# Reshaping a nanobody against a Rhodocyclales PEP-CTERM protein

A phenylalanine on one of the target's strands offered its ring to a nanobody, and side chains from the nanobody's first two binding loops rested against it. The target was a PEP-CTERM protein-sorting domain-containing protein from Rhodocyclales, possibly just one domain of it, and the binder was a 114-residue VHH. Nothing here was measured: the structures were computed, and the effect of each sequence change was inferred from how a model rated the interface.

Target sequence: MNTDAKPQRFLLPMLAGLGLMVTSLSASAANDYFLKFDGIDGSSTVKGHEKAIEFDSFNWGISITRPQGGSGAGKPVFSDFFWTQDPVDASVGGLTSALWNSQSIATAIVDFTTQVGGGASQTYFRLSFENVFITSLDYSASNGSFVNLAGAFAYDKVTLDYWSQDKSGKFVKTSTASYDLAKGEGSVPAVAALFAQGLAGPQIAVVPEPESYAMFLAGLGLLGAVARRRGGVNAV

Starting nanobody: QVQLVESGGGLVQAEGSLRLSCLVSGDVFDVVFMGWYRQAPGKQREFVARIFRGGKTDYADSVRGRFTISKDNSKKTLYLQMGSLQPEDTAVYYCRLVARGQYWGQGTQVTVSS

A model of the two together, with the target as the first chain:
Amino acid sequence: MNTDAKPQRFLLPMLAGLGLMVTSLSASAANDYFLKFDGIDGSSTVKGHEKAIEFDSFNWGISITRPQGGSGAGKPVFSDFFWTQDPVDASVGGLTSALWNSQSIATAIVDFTTQVGGGASQTYFRLSFENVFITSLDYSASNGSFVNLAGAFAYDKVTLDYWSQDKSGKFVKTSTASYDLAKGEGSVPAVAALFAQGLAGPQIAVVPEPESYAMFLAGLGLLGAVARRRGGVNAV
Amino acid sequence: QVQLVESGGGLVQAEGSLRLSCLVSGDVFDVVFMGWYRQAPGKQREFVARIFRGGKTDYADSVRGRFTISKDNSKKTLYLQMGSLQPEDTAVYYCRLVARGQYWGQGTQVTVSS
């Protein structure tokens, strides 16, 4: 399978150097995770996430605490949101001030993004926290590296949003769930389920394409086709 | 595990006083604040008062000047002194701890009769 009609059109761009430039851009693409605190600017220059914090890792979850022996109802426990960034960025002053003063921050938005087909970065999963309080900021460095940060915050409410790519290639919101800890309002099971969906990654539509794309379209977001071919089982 | 147990609720006449207590048990790290919230019948739970680890306090407008939040770290206990109580203060009162983790008590009923 090779449509060597790979078009002379691509070869016609006598800008072979531009082809390298495009490859370079893709290789150095933006951080997949962004965190924006209301009123506190980070250093990101990524389109659609300007002045966000580009972060490297996070930890967040919900657990159930139950008495031994089954008496009493289980209690859900929402963790603080923990993140790491290497290196620190312009947000250091604002974050430190918020911690020192026990400042309430109106919102913190955590975006999980993907890049599709040379397009701009697309948010497919978002955590939105309301009434945020910084709970810890730990700075560290080793000789030969930049200063890094491990931070954490508490909140009154969390809302999860998920977007899926439709047949036209556009990302549309398909699910939302929230829980307000301060009001005791919302659905813990819905939040937990949607968080699991977000961690599974973006859902990419199967795009109707020439036959050459059909084998790829065994569904990046659908799981099925590529894995099926490994096992000789196929269809899904 | 961390548990919060409220006490001190009950029935009181208007203009009366009550003192609520919240005992914290278990290991707690990195406390940001402790606070009181309340939920009247048919209404959303709402903020009442909180005290930050440095001692700074914050109050809802509806209780400012009538309620006083305090804590005793040696007893691991949060207090809410409620004065000049009105029928509108009738609610279940909940203790909250915001720290590494976020915790709630089971609530204590306060009823203010006219």

Residues are numbered sequentially along each chain, without an antibody numbering scheme. The phenylalanine was target Phe133, met by the binder's Val32 and Phe33 in CDR1 and Phe52 in CDR2. In CDR3, Arg96 reached target Tyr155 and Asp156, while Gln102 lay against target Ala154. The binder's framework joined in through Gln44, Arg45 and Trp104, along the target loop from Leu181 to Glu185.

Each variant was built on the best design so far, called the working design, and compared with it.

## 1. R50L/R100F

Against the working design, R50L/R100F likely lost on binding. Arg50 in CDR2 had only grazed target Phe133, and Arg100 in CDR3 had only grazed target Asp80. Both mutations traded a flexible, charged side chain for a hydrophobic one, and the model could no longer place the nanobody reliably. Such light contacts do little to explain the loss, and neither mutation could be blamed alone. The starting design stayed.

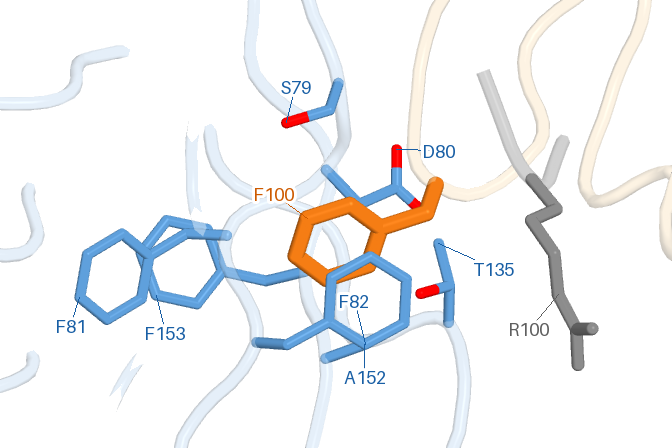
R100F laid onto the earlier pose near target Asp80 and Phe82, with the old side chain in gray, the new one in orange and target residues in blue. Throughout, dashed lines are the polar contacts of just the one model drawn; the text goes by what most predictions agree on, which may be fewer bonds.

## 2. R96L/G101S

R96L/G101S was evaluated for its effect on binding, and the prediction was unfavorable. Arg96 in CDR3 had formed a salt bridge with target Asp156 and a hydrogen bond to the backbone of target Tyr155, neither of which a leucine side chain can make. Gly101, further along CDR3, had merely brushed target Asp80. The variant had no dependable docking position and was dropped. Losing the arginine was the likelier cause, though the serine could have contributed.

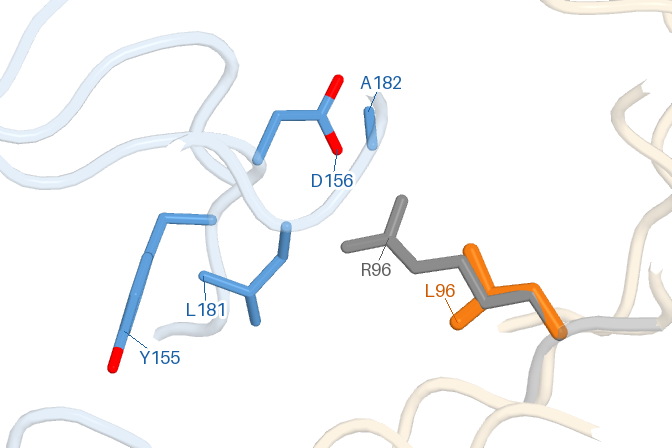
R96L overlaid on the earlier pose, beside target Tyr155 and Asp156.

## 3. V32F/G101A

What V32F/G101A did to predicted binding was strengthen it greatly. Val32 in CDR1 had rested on target Phe133 and Thr135. The larger Phe32 kept both and reached target Ile134 and Ser102 too, as might be expected of a broad ring lying across a partly hydrophobic strand. Ala101 in CDR3 touched the target only lightly, but did so from Val77 through Asp80, where glycine had met just Asp80.

Other binder residues shifted as well. Arg50 settled against target Phe133, Lys56 hydrogen bonded to the backbone of target Asn101, and Arg100 paired backbone to backbone with target Asp80, while Gln102 left target Ala154. The gain belonged to the two mutations together, and both entered the working design.

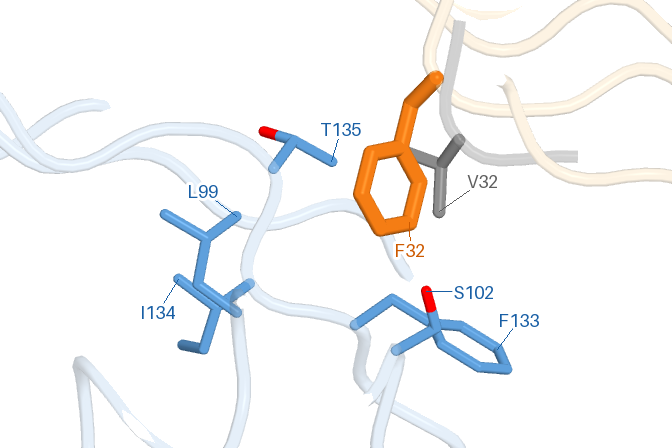
V32F with target Ser102, Phe133, Ile134 and Thr135.

## 4. K56N/D58N

Compared with the new working design, K56N/D58N likely lost a great deal of binding. In CDR2, Lys56 had donated a hydrogen bond to the backbone of target Asn101, whereas Asp58 had no lasting contact with the target. Asparagine can also donate hydrogen bonds, but it is much shorter than lysine and may not have spanned the gap. With two mutations and no trustworthy model of the complex, that remained a guess. Neither was kept.

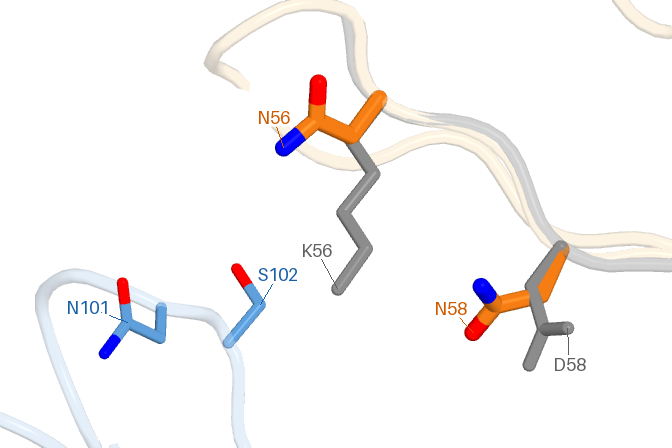
K56N/D58N near target Asn101 and Ser102.

## 5. A99E/Y103W

For A99E/Y103W, the computed verdict on binding was strongly unfavorable. Both positions lie in CDR3. Ala99 had just touched target Asp80, and Glu99 found no steady partner. Trp103 lay against target Val77, as Tyr103 had. A new negative charge near an aspartate may have been unwelcome, or the larger ring may have fitted less well, but the contacts did not settle it. The working design was unchanged.

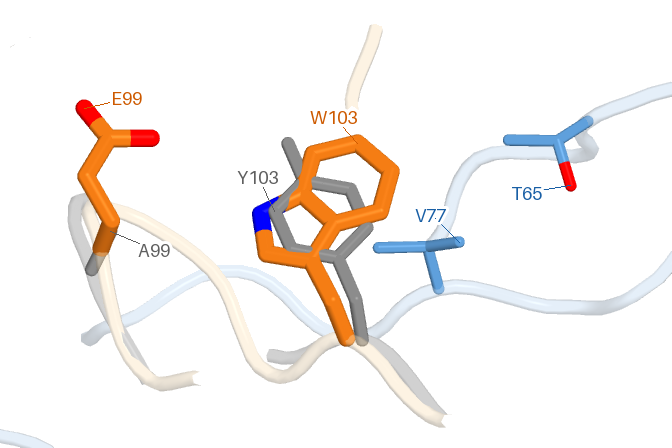
A99E/Y103W with target Thr65 and Val77.

## 6. R100G

The expected effect of R100G was to strengthen binding. Arg100 in CDR3 had lain against target Phe82 while pairing with the backbone of target Asp80. Glycine gave up the Phe82 contact, kept the pairing and added a hydrogen bond from its own backbone to Asp80. Elsewhere, binder Phe32 slipped off target Ser102.

Because this mutation came alone, it showed that the arginine side chain was dispensable here. Glycine's small size and flexibility probably let the main chain approach the aspartate more comfortably. R100G was carried forward.

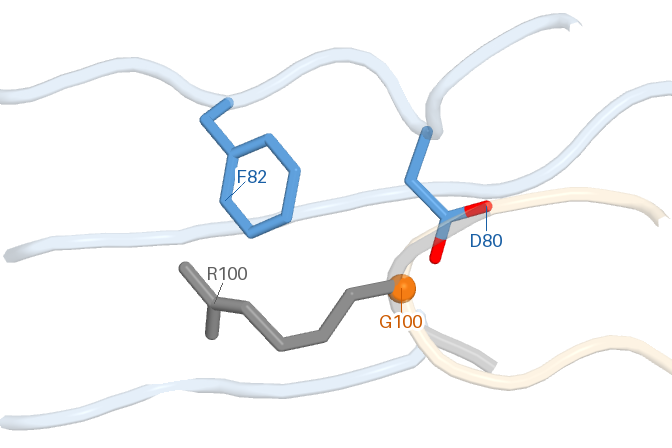
R100G beside target Asp80 and Phe82.

## 7. F32N/R96E

Set against the working design, F32N/R96E likely bound far more weakly. Asparagine replaced the CDR1 ring that had covered target Phe133, Ile134 and Thr135 with a small polar group. In CDR3, glutamate reversed the charge facing target Asp156 and removed the donor to the Tyr155 backbone. No convincing arrangement of the complex emerged. Either mutation could plausibly have done the damage, and both were discarded.

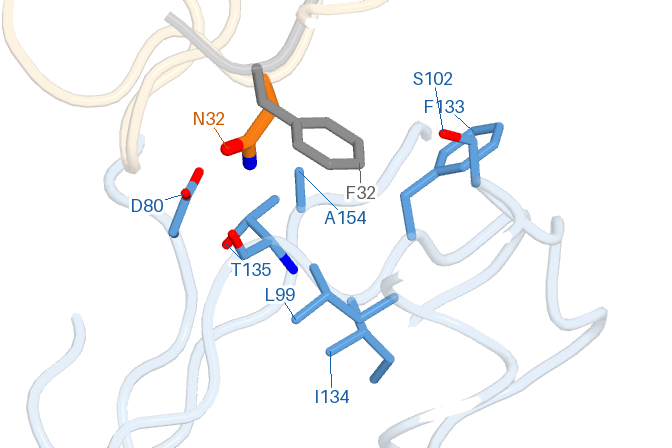
F32N placed on the earlier pose, near target Phe133, Ile134 and Thr135.

## 8. F32V/A101G

F32V/A101G, which restored two starting residues, drew a strongly unfavorable binding prediction. Val32 held on to target Thr135 but lost Phe133 and Ile134, and Gly101 no longer brushed target Val77. Hydrogen bonds elsewhere went too: binder Arg53 lost the backbone of target Thr135, and the backbone of binder Trp104 lost target Lys75.

This mirrored the third variant, now with Gly100 present, and suggested that the pair helped seat the whole nanobody. It still did not separate their contributions. Phe32 and Ala101 stayed.

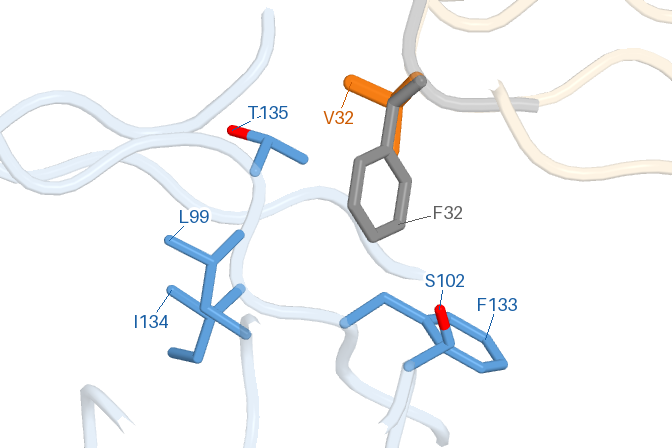
F32V with target Phe133, Ile134 and Thr135.

## 9. F33Y/Q102H

In the model, what F33Y/Q102H did to binding was improve it. In the working design, Gln102 in CDR3 had paired backbone to backbone with target Phe78, hydrogen bonded to the Tyr155 backbone and leaned on Leu181. His102 kept the pairing and the Leu181 contact. It lost the Tyr155 hydrogen bond but made one to target Asp80, and its ring nestled against target Phe78, Ala154 and Tyr155. Histidine seemed to suit a spot offering both hydrophobic surfaces and a carboxylate.

In CDR1, Tyr33 only skimmed target Phe133 and Asp156, where Phe33 had sat firmly on Phe133. The contacts therefore pointed toward the histidine, although it was not tested alone. Both mutations joined the working design.

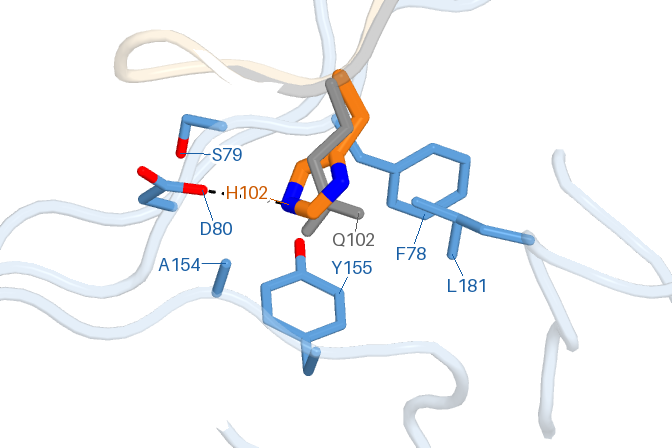
Q102H among target Phe78, Asp80, Ala154, Tyr155 and Leu181.

## 10. R96V

Against the working design, R96V likely lost heavily on binding. The short, nonpolar valine made no lasting target contact, so the salt bridge to Asp156 and the hydrogen bond to the Tyr155 backbone disappeared. Binder His102 also let go of target Asp80 and Ala154 and stopped packing against Phe78. A new hydrogen bond from the backbone of binder Ala101 to target Asp80 did not make up for this.

This single mutation isolated the value of Arg96, which apparently both gripped the target and steadied the rest of CDR3. The arginine was retained.

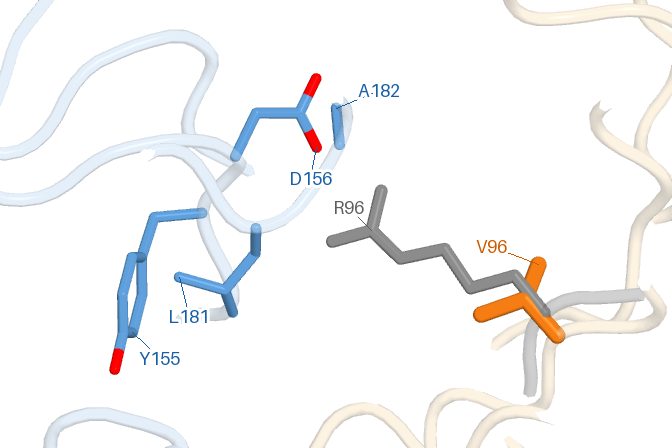
R96V near target Tyr155 and Asp156.

## 11. R96D

R96D was assessed on its own, and the predicted effect on binding was strongly unfavorable. Asp96 had no steady partner in place of target Tyr155 and Asp156. The disturbance spread beyond CDR3: binder Gln44 came off target Lys183, Arg50 came off Phe133, and Arg53 lost its hydrogen bond to the Thr135 backbone.

Repulsion from target Asp156 may have played a part, but neutral valine had also fared badly. The simpler inference was that this position needed arginine's reach and positive charge. The variant was set aside.

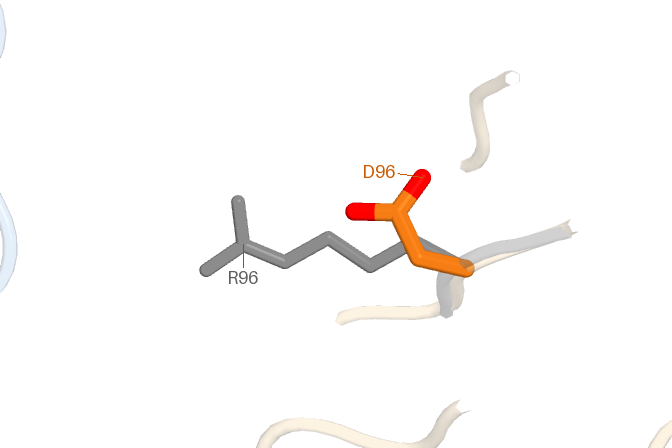
R96D with the earlier binder laid onto the new pose, and no target residue close enough to be drawn.

## 12. Y33T/H102Y

What Y33T/H102Y did to modelled binding was weaken it sharply. Threonine removed a CDR1 ring that had only light contact with target Phe133 and Asp156. Tyrosine put a longer ring where His102 had fitted among target Phe78, Ala154, Tyr155 and Leu181 and bonded to Asp80. The model found no reliable placement. Crowding at binder position 102 was a reasonable suspect, but the threonine could not be cleared, and neither mutation was kept.

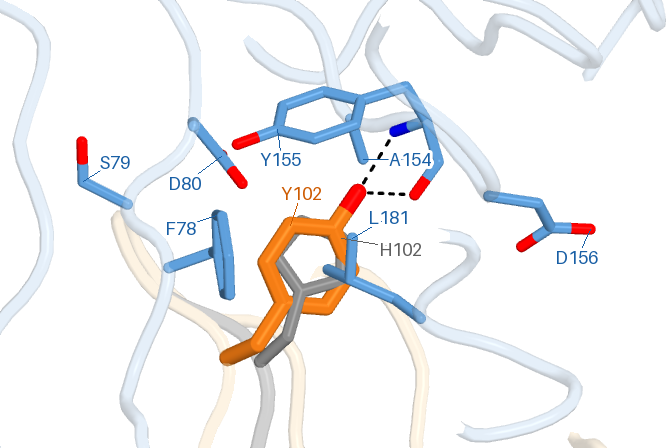
H102Y with target Phe78, Asp80, Ala154, Tyr155 and Leu181.

## 13. R96W/Y103M

Relative to the working design, R96W/Y103M likely bound much more weakly. Tryptophan is large and can donate a hydrogen bond, but it has no charge to replace Arg96's salt bridge with target Asp156. Methionine removed the Tyr103 ring from target Val77. The bound position became uncertain, which fitted the other CDR3 Arg96 replacements in their poor outcome and left the methionine's own effect unknown. The working design stood.

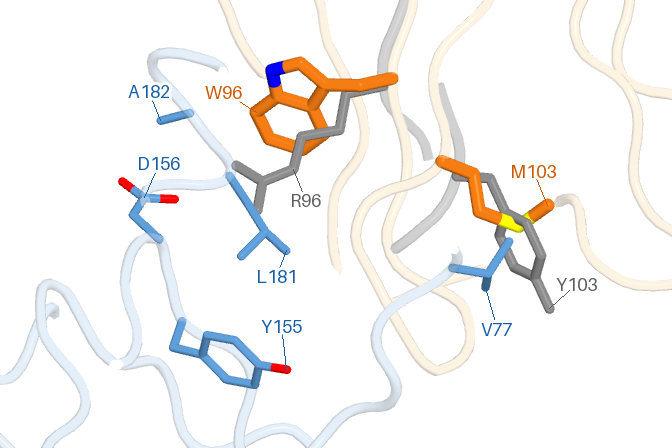
R96W/Y103M superimposed on the earlier pose, with target Val77, Tyr155 and Asp156.

## 14. H102F

H102F was evaluated alone, and the binding prediction was strongly unfavorable. Phenylalanine kept an aromatic ring in the part of CDR3 that had faced target Phe78, Ala154, Tyr155 and Leu181, but it lacked the nitrogens that let histidine bond to target Asp80. The nanobody no longer had a well-defined place on the target.

Glutamine and histidine had both been accommodated here, whereas the tyrosine and phenylalanine variants had not. The site probably preferred a polar side chain of moderate size to a bulkier six-membered ring. His102 stayed.

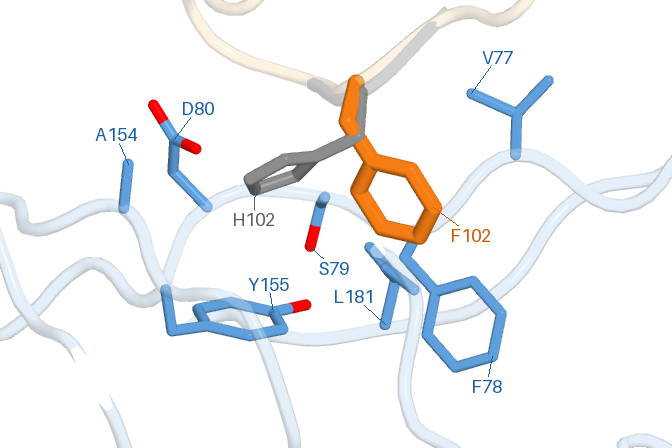
H102F laid onto the earlier pose among target Phe78, Asp80, Ala154, Tyr155 and Leu181.

## The final design

The best design overall was the ninth variant, carrying V32F/F33Y/R100G/G101A/Q102H. Its interface was modelled with confidence, and it was predicted to bind far better than the start.

Final nanobody: QVQLVESGGGLVQAEGSLRLSCLVSGDVFDVFYMGWYRQAPGKQREFVARIFRGGKTDYADSVRGRFTISKDNSKKTLYLQMGSLQPEDTAVYYCRLVAGAHYWGQGTQVTVSS

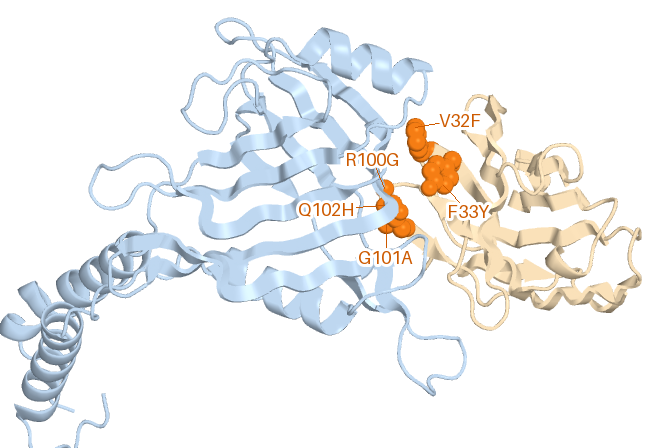
The whole final complex, with the target in pale blue, the binder in pale orange and the side chains that differ from the start as orange spheres.

## What this target wants from a binder

The predictions favored a CDR3 with arginine at 96 to meet target Asp156 and the Tyr155 backbone, glycine at 100 to bring the main chain up to target Asp80, and histidine at 102 to combine ring packing with a hydrogen bond to that same aspartate. They also favored a broad hydrophobic ring at binder position 32, across target Phe133 to Thr135, together with alanine at 101. Tyr33 came along with the histidine and had no demonstrated benefit of its own.

Around these positions, the preferred model kept binder Arg50 and Phe52 on target Phe133, Arg53 and Lys56 bonded to the target backbone, and Tyr103 on target Val77. Framework residues Tyr37, Gln44, Arg45 and Trp104 held the target's Leu181 to Glu185 loop, though they were never varied.

The clearest things to avoid, by these predictions, were a nonpolar or acidic replacement for binder Arg96 and a phenylalanine in place of His102. Shrinking Phe32, shortening Lys56 and putting an acid at binder position 99 also looked risky, but each was only seen alongside another mutation.